# Antibody substitutions against an enoyl-CoA hydratase/isomerase

The target is an enoyl-CoA hydratase/isomerase from Micrococcaceae, possibly a single domain of it. The binder is an antibody Fv.

Target sequence: MSAGPVSHLDITVPNRASMDHCLNAAVESVMEAALRHRTHGILITRHGDRHFTVGLSAAVPFGYTEEHDNRG

Starting binder: VH: QVQLQQSGPRLVRPSQTLSLTCAISGDSISSSRQLLSWIRQSPSRGLEWLGRTFSRSSDYNDYAVSVKSRITVNPDTSRNQFTLQLNSVTPEDTALYYCARATLISFKLTYAYWGQGTLVTVSS VL: QSALTQPASVSGSPGQSITISCTGTSSEIGRLNAISWYQQHPDKAPKVLLYDVSKRPSGVSSRFSGSKSGNTASLTISGLQAEDQADYHCSSAGIGFKLVFGGGTKLTVL

Backbone model:
């Protein structure tokens, strides 16, 4: 694949009110990569109060989006 | 507002191809990332998912095993539509056909947009 | 033929609560929370009522609630009203964004 859809995003949301909108947009951006690979689902990982990554994960069944809270 | 409007024949003869169209208004499928499905409902059965396409490419299509050998679903970006073709129909394909579009609600895909339905009778 | 089992019909009186069950396999229901419910009035397209087992889209009354125990998901309608008379369909999302539906339940409000 010389140029493919986005498979990983690192985002910081501006505030709690925009969190769902920003995360939905990130999931939408990664969805094409998930459809192309057909083996990985989408994982949203929370690293801080407003800091997230969204990307493909082998731990998530294809067709699903799961959330993991990794705040220390 | 996103709306789905269906069109296509109401009567199809056995062994012919059933073709339906779902026109989308309120959003452009060429510039968006949407899962677009066909679902049917018969009097003797409930709702039955048939297959889906992705608005940006048919390379990501998937179909129900029961119809996989006979079905094609394709986006038509130039007309902002997507289509169903079901080959070699029999009277068992008589049903109310719906198109539907998924959306994200709290990061989960949910089929929240449905067409009005098209009752297709397969009969000689 | 349907992979998910629902009762064919249920009934209740105005003001009562009723529950509609949807039973499948561990891979359809027990392991995953991708369970949705649709309400369908006569001659209308289905309308999403609940998703992710128990979440309500904007505009859906809090009288509709959902739960799951083991391989059975449940829709509960509290304070039953005449306009709740409709068909109710459960669905499970499978691998690859595929859908499986239950056979549907006709709710009659007496």
């Amino acid at each position: 694949m010389s140029a493919g859809p986005v498979s990983h995003l690192d985002i910081t949301v501006p505030n709690r009110a925009s969190m769902d909108h920003c995360l939905n947009a990130a999931v939408e951006s990664v969805m094409e990569a998930a459809l192309r690979h057909r083996t990985h689902g989408i994982l949203i990982t929370r690293h801080g109060d407003r800091h997230f990554t969204v990307g493909l994960s082998a731990a998530v069944p294809f067709g699903y989006t799961e959330e993991h809270d990794n705040r220390g | 507002q996103v709306q789905l409007q269906q069109s296509g024949p109401r009567l199809v003869r056995p062994s012919q191809t059933l073709s339906l169209t779902c026109a989308i208004s309120g959003d452009s499928i060429s510039s968006s990332r949407q899962l677009l499905s066909w679902i049917r409902q018969s009097p003797s059965r409930g709702l039955e998912w048939l297959g889906r396409t992705f608005s940006r490419s048919s390379d990501y299509n998937d179909y129900a095993v029961s119809v996989k050998s006979r079905i094609t679903v394709n986006p038509d970006t130039s007309r902002n539509q997507f289509t169903l073709q079901l080959n070699s129909v029999t009277p068992e394909d008589t049903a109310l056909y719906y198109c539907a579009r998924a959306t994200l609600i709290s990061f989960k895909l949910t089929y929240a947009y449905w067409g009005q339905g098209t009752l297709v009778t397969v009969s000689s | 033929q349907s992979a998910l089992t629902q009762p064919a019909s249920v009934s209740g009186s105005p003001g009562q609560s009723i529950t509609i069950s949807c039973t499948g396999t561990s891979s359809e229901i027990g392991r995953l929370n991708a369970i949705s419910w649709y309400q369908q009035h006569p001659d209308k397209a289905p309308k999403v009522l609940l998703y992710d087992v128990s979440k309500r889209p904007s505009g859906v009354s809090s009288r509709f609630s959902g739960s799951k125990s083991g391989n059975t998901a449940s829709l509960t309608i509290s304070g039953l009203q005449a306009e709740d008379q409709a068909d109710y369909h459960c669905s499970s999302a499978g691998i690859g964004f595929k859908l499986v539906f239950g056979g549907g339940t006709k709710l009659t409000v007496l």

The target site includes a helical stretch from D20 to R36, where hydrophobic L23, V27, M31 and L35 lie among polar N24, E28 and E32. Strands contribute I42, I44, Y64, T65 and E67, and loops add R38, F62 and G63. Numbering is sequential along each chain and follows no antibody convention.

All complexes here are modeled, and the binding outcomes are predictions drawn from them, not measurements. Each variant is compared with the template, the best design so far.

## Heavy-chain L104->F / light-chain F97->L

Leucine and phenylalanine trade places. In the starting design, heavy-chain L104 rests against target N24, V27 and E28, while light-chain F97 covers target L35, F62 and G63.

The variant is predicted to bind worse. Heavy-chain F104 adds target M31 and a backbone hydrogen bond to N24, but light-chain L97 retains only target G63. The lost packing probably outweighs the gain.

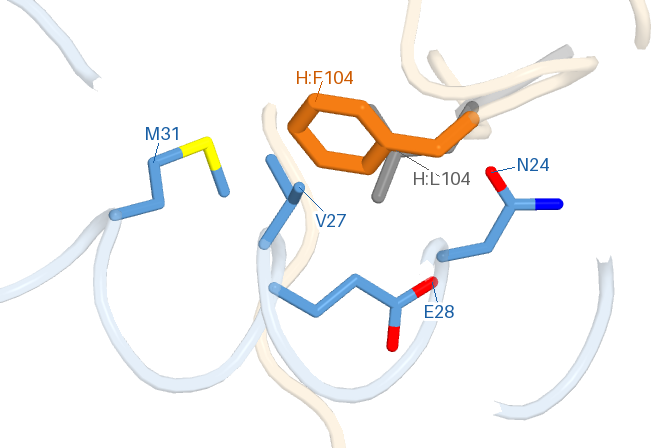
Heavy-chain L104->F, with the old side chain gray, the new one orange, and target N24, V27, E28 and M31 blue. Dashes in these pictures mark polar contacts in a single prediction; some don't hold up in repeat predictions, and the text doesn't count them.

## Heavy-chain L35->W / R56->N

Tryptophan replaces heavy-chain L35, which meets the target's own L35. Asparagine replaces heavy-chain R56, which grazes target E32.

Predicted binding is far worse, and the model finds no reliable placement. The bulky indole may crowd the helix, and removing a positive charge near target E32 may add to the cost.

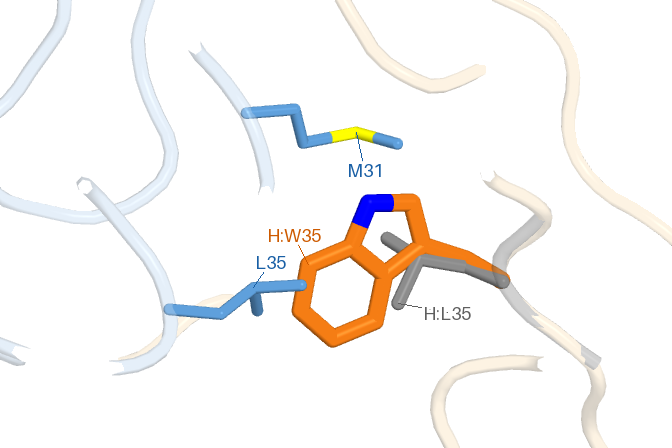
Heavy-chain L35->W, overlaid on the template's pose, with target M31 and L35.

## Heavy-chain Y60->F / F107->L

Heavy-chain Y60, which gives up its hydroxyl, lies against target E32, L35 and R36 and hydrogen-bonds to E32 and R36. Heavy-chain F107, which becomes leucine, contacts target D20, L23, N24, I44 and E67.

This pair is predicted to bind much worse, with no dependable structure. Losing the tyrosine's hydrogen bonds is a plausible cause, though the two effects cannot be separated.

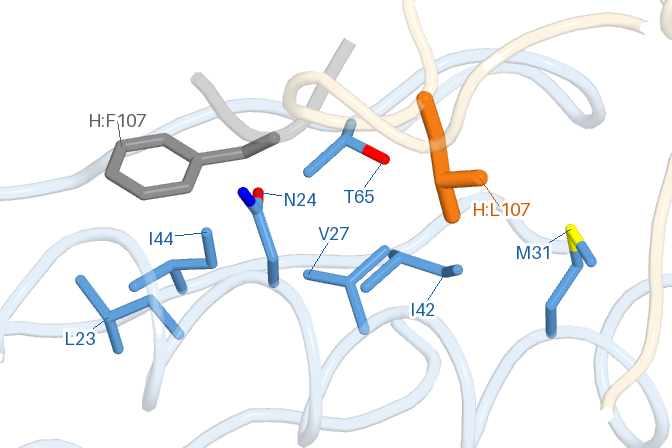
Heavy-chain F107->L, overlaid on the template's pose, with target residues including L23, N24, V27 and I44.

## Heavy-chain L35->Y / light-chain A34->I

Both side chains grow: heavy-chain L35, which touches target L35, and light-chain A34, which touches target Y64.

The result is far worse predicted binding. Light-chain I34 keeps its partner, but heavy-chain Y35 shifts to target M31. Heavy-chain F54 loses target L35, and heavy-chain Y60 loses its hydrogen bond to target E32. Added bulk seems to disturb the fit along the helix, despite a new salt bridge from light-chain R31 to target E66.

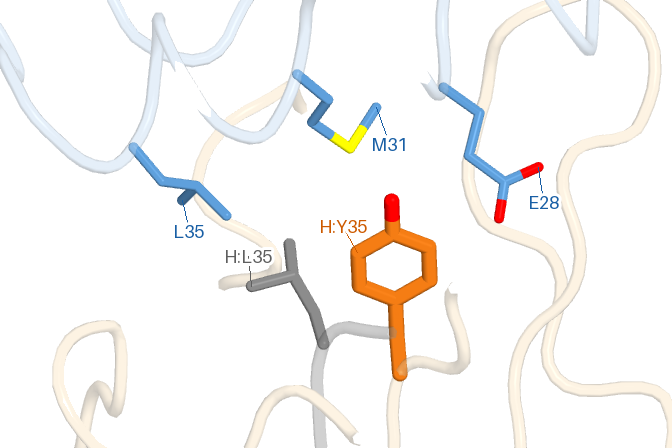
Heavy-chain L35->Y with target E28, M31 and L35.

## Heavy-chain F107->E / light-chain G96->Y

Glutamate replaces heavy-chain F107 among target L23, I44, D20 and E67. Tyrosine replaces light-chain G96, whose backbone hydrogen-bonds to that of target F62.

The variant is predicted to bind far worse, and its position is uncertain. Glutamate would put negative charge among hydrophobic and acidic neighbors, while tyrosine may not fit where the backbones meet.

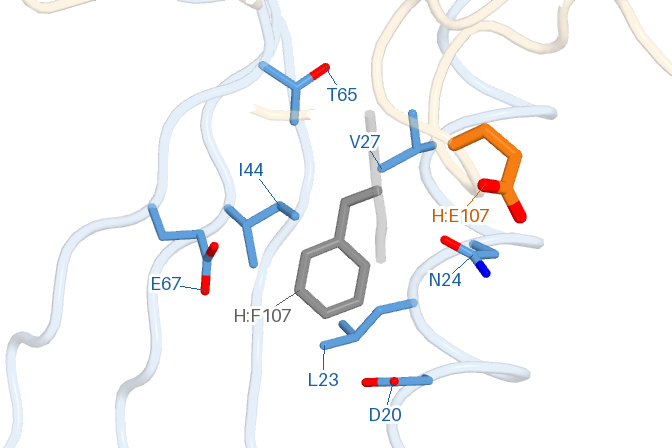
Heavy-chain F107->E, overlaid on the template's pose, with target residues including D20, L23, I44 and E67.

## Light-chain L32->I / F97->Y

Light-chain L32, beside target Y64, changes its branching. Light-chain F97, against target L35, F62 and G63, acquires a hydroxyl.

This variant is predicted to bind better, and both substitutions enter the template. Light-chain I32 still meets target Y64. Light-chain Y97 keeps the ring's contacts and adds target M31, which heavy-chain L109 relinquishes. The ring's longer reach may help, although the isoleucine could also contribute.

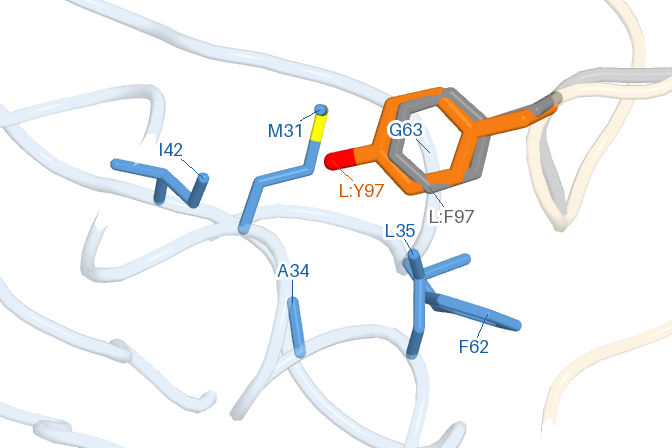
Light-chain F97->Y with target residues including M31, L35, F62 and G63.

## Heavy-chain F54->Y / light-chain G94->L

Heavy-chain F54, lying against target E32 and L35, becomes tyrosine. Light-chain G94, at the fringe of target Y64, becomes leucine.

Predicted binding is better, so both are carried forward. Heavy-chain Y54 preserves the packing and hydrogen-bonds to target E32, which also gains a salt bridge from heavy-chain R33. Light-chain L94 remains peripheral. Giving the carboxylate polar partners is the likelier explanation, but neither substitution is tested alone.

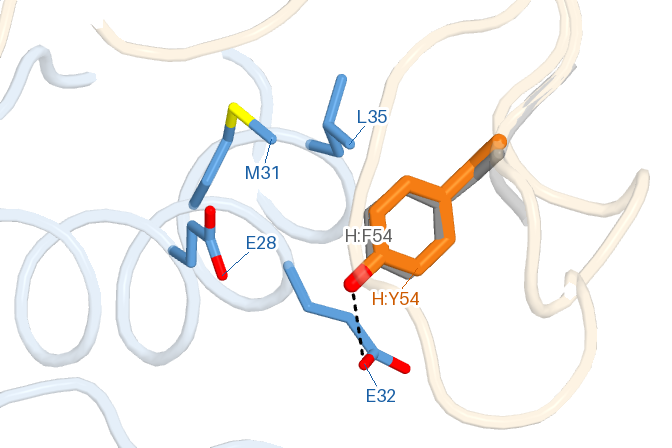
Heavy-chain F54->Y with target E28, M31, E32 and L35.

## Light-chain L94->F / Y97->Q

Phenylalanine replaces light-chain L94, which only brushes target Y64. Glutamine replaces light-chain Y97, which spans target M31, L35, F62 and G63.

The pair is predicted to bind much worse. Light-chain F94 makes no lasting contact. Light-chain Q97 touches only target G63, hydrogen-bonding to its backbone, and target E32 loses its polar links to heavy-chain R33 and Y54. A flexible amide probably cannot replace a ring on this hydrophobic patch.

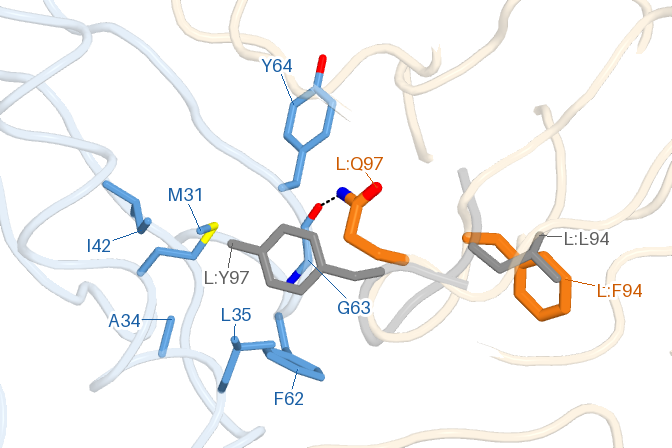
Light-chain L94->F / Y97->Q with target residues including M31, L35, F62, G63 and Y64.

## Light-chain L94->I / Y97->K

Now isoleucine replaces light-chain L94 near target Y64, and lysine replaces light-chain Y97 against target M31, L35, F62 and G63.

Binding is predicted to be far worse, and no trustworthy complex emerges. Exchanging the ring for a charge on a nonpolar surface is the likely problem.

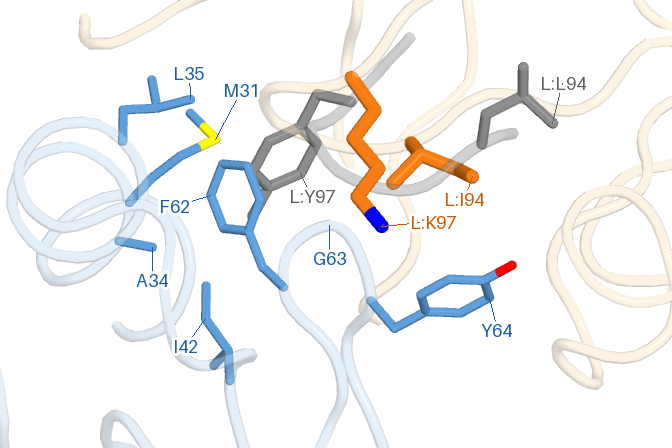
Light-chain L94->I / Y97->K, overlaid on the template's pose, with target residues including M31, L35, F62 and Y64.

## Light-chain S27->T / G96->T

Threonine replaces both light-chain S27, which skims target Y64, and light-chain G96, the backbone partner of target F62.

This variant is predicted to bind far worse. Light-chain T27 has no persistent contact. Light-chain T96 touches target F62 without the backbone hydrogen bond, and light-chain A93 loses its bond to target Y64. Glycine's size and flexibility may be what lets this loop lie closely along the target.

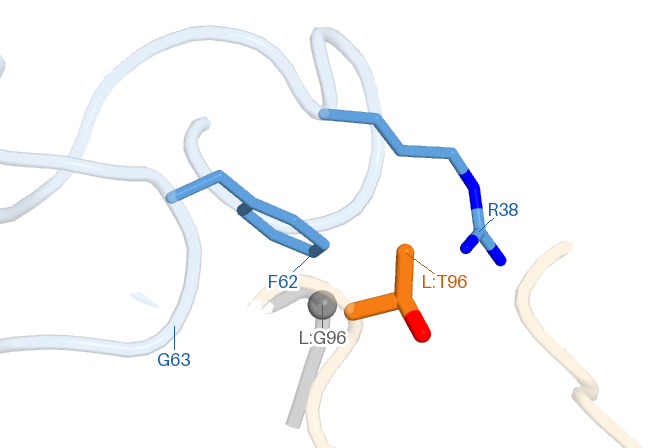
Light-chain G96->T with target R38, F62 and G63.

## Heavy-chain K108->R / light-chain Y97->F

Heavy-chain K108, hydrogen-bonded to the backbone of target T65, becomes arginine. Light-chain Y97, over target M31, L35, F62 and G63, returns to phenylalanine.

The prediction is worse binding. Heavy-chain R108 trades the backbone bond for a salt bridge with target E67, while heavy-chain R33 loses its bridge to target E32. Light-chain F97 keeps the same neighbors. Either the rearranged polar contacts or the missing hydroxyl could be responsible.

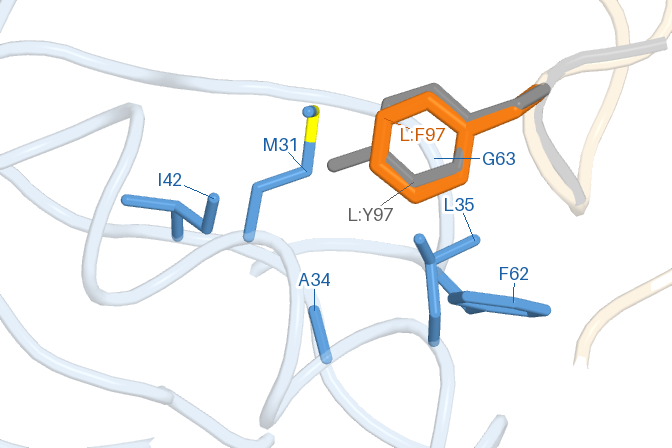
Light-chain Y97->F with target residues including M31, L35, F62 and G63.

## Heavy-chain Y54->I / F107->K

Isoleucine replaces heavy-chain Y54, which hydrogen-bonds to target E32 and touches target L35. Lysine replaces heavy-chain F107, set against target L23, I44 and E67.

Together they are predicted to bind much worse. Heavy-chain I54 keeps only target L35. Heavy-chain K107 forms a salt bridge with target E67 but loses target L23 and the backbone bond to N24. The charge pair apparently cannot offset these losses along the helix.

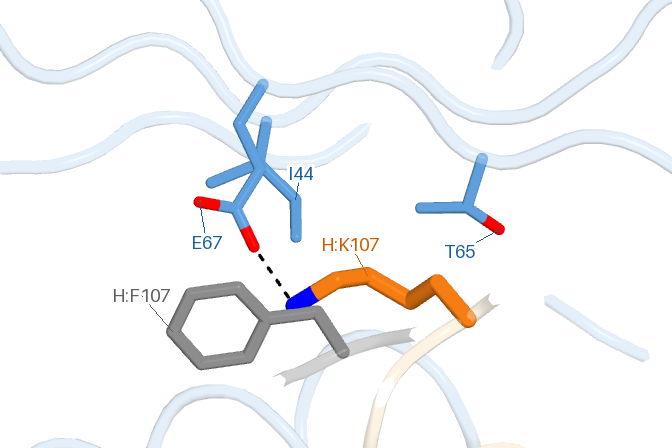
Heavy-chain F107->K, with the template overlaid on the variant's pose, beside target I44, T65 and E67.

## Heavy-chain L104->Y / light-chain Y97->W

Larger aromatic side chains replace heavy-chain L104, beside target N24, V27 and E28, and light-chain Y97, beside target M31, L35, F62 and G63.

The variant is predicted to bind worse. Yet heavy-chain Y104 adds target M31, and light-chain W97 reaches target A34 and I42 and hydrogen-bonds to the backbone of G63. Elsewhere, heavy-chain L35 and N61 lose their contacts with target L35 and R38, respectively. The rings may displace other parts of the interface, but the contacts do not clearly explain the result.

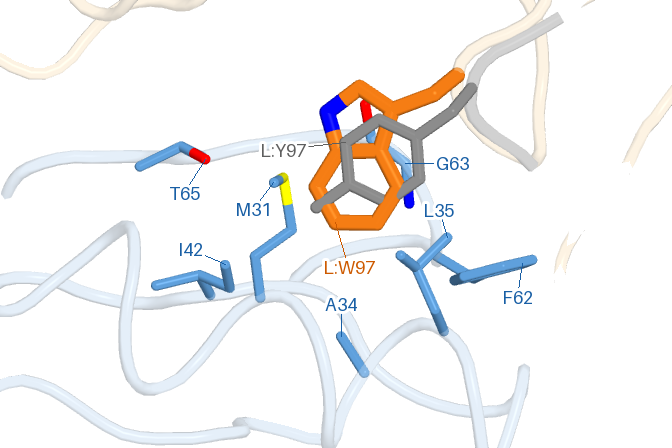
Light-chain Y97->W with target residues including M31, A34, L35, I42 and G63.

## Heavy-chain F107->V / light-chain A93->G

Both side chains shrink. Heavy-chain F107 contacts target L23, I44 and E67, with a backbone hydrogen bond to N24. Light-chain A93 makes a backbone hydrogen bond to target Y64.

This pair is predicted to bind better and joins the template. Both bonds survive, and heavy-chain V107 keeps the packing while adding target V27. Compact valine may fit more snugly between helix and strands, and glycine may relax the light-chain loop; their shares are unknown.

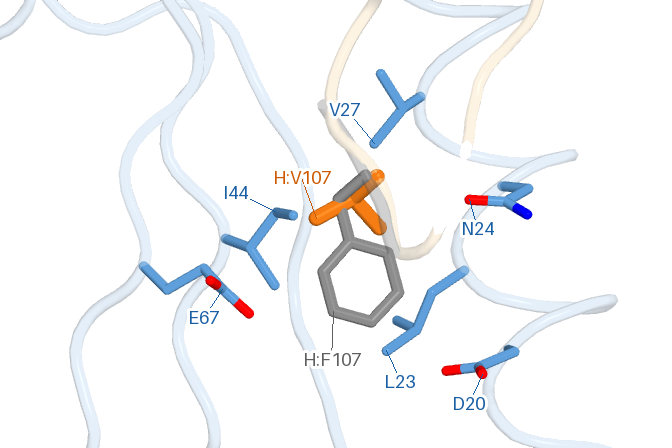
Heavy-chain F107->V with target D20, L23, N24, V27, I44 and E67.

## Heavy-chain I105->S / light-chain N33->R

Serine replaces heavy-chain I105, in glancing contact with target N24. Arginine replaces light-chain N33, which has no consistent target partner.

Predicted binding is far worse, with no settled arrangement of the complex. The sparse original contacts do not explain this; either residue might support its loop's shape.

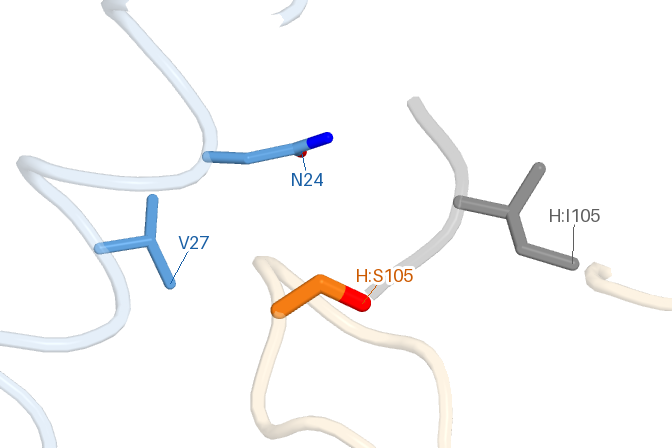
Heavy-chain I105->S, overlaid on the template's pose, with target N24 and V27.

## Heavy-chain L109->W / light-chain Y97->F

Heavy-chain L109, just reaching target M31, becomes tryptophan. Light-chain Y97, covering target M31, L35, F62 and G63, becomes phenylalanine.

The variant is predicted to bind much worse. Heavy-chain W109 presses against target M31, light-chain F97 merely grazes target F62, and light-chain G93 loses its bond to target Y64. Since phenylalanine covers this patch in earlier designs, the tryptophan probably crowds it out.

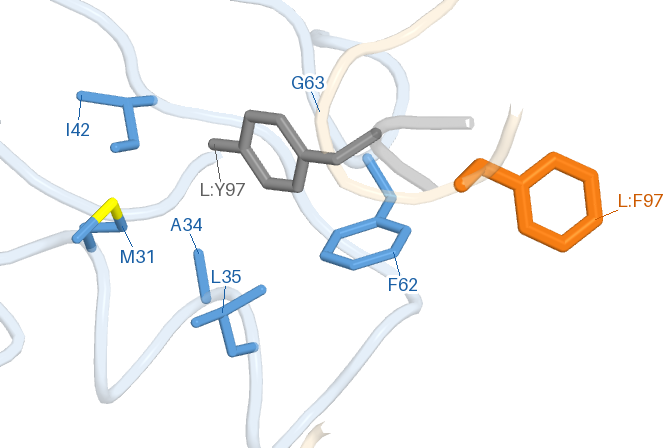
Light-chain Y97->F with target residues including M31, L35, F62 and G63.

## The final design

The best design carries heavy-chain F54->Y / F107->V and light-chain L32->I / A93->G / G94->L / F97->Y. It is predicted to bind far better than the starting design, and its interface is modeled with confidence.

Final binder: VH: QVQLQQSGPRLVRPSQTLSLTCAISGDSISSSRQLLSWIRQSPSRGLEWLGRTYSRSSDYNDYAVSVKSRITVNPDTSRNQFTLQLNSVTPEDTALYYCARATLISVKLTYAYWGQGTLVTVSS VL: QSALTQPASVSGSPGQSITISCTGTSSEIGRINAISWYQQHPDKAPKVLLYDVSKRPSGVSSRFSGSKSGNTASLTISGLQAEDQADYHCSSGLIGYKLVFGGGTKLTVL

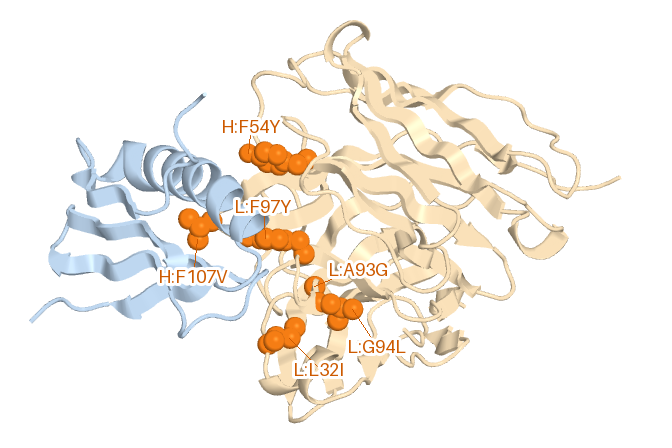
The whole final complex, with the target pale blue, the binder pale orange, and side chains that differ from the start as orange spheres.

## What this target wants from a binder

Because substitutions come in pairs, preferences at single positions are inferences. The predictions favor an aromatic ring at light-chain 97, preferably tyrosine, across target M31, L35, F62 and G63. They also favor tyrosines at heavy-chain 54 and 60 along the helix, with heavy-chain Y54 and R56 supplying polar partners for target E32.

Modest aliphatic side chains suit the other helix contacts: leucine at heavy-chain 35 and 104, and valine at heavy-chain 107. Along target F62 to T65, the predictions favor hydrogen bonds involving the backbone, made by light-chain G93, I95 and G96 and heavy-chain K108, with light-chain I32 and A34 against target Y64.

The predictions disfavor large rings at heavy-chain 35, 104 and 109, charge at heavy-chain 107, glutamine or lysine at light-chain 97, and added bulk at light-chain 96. A new salt bridge or broader contact tends not to pay when it disturbs the existing fit.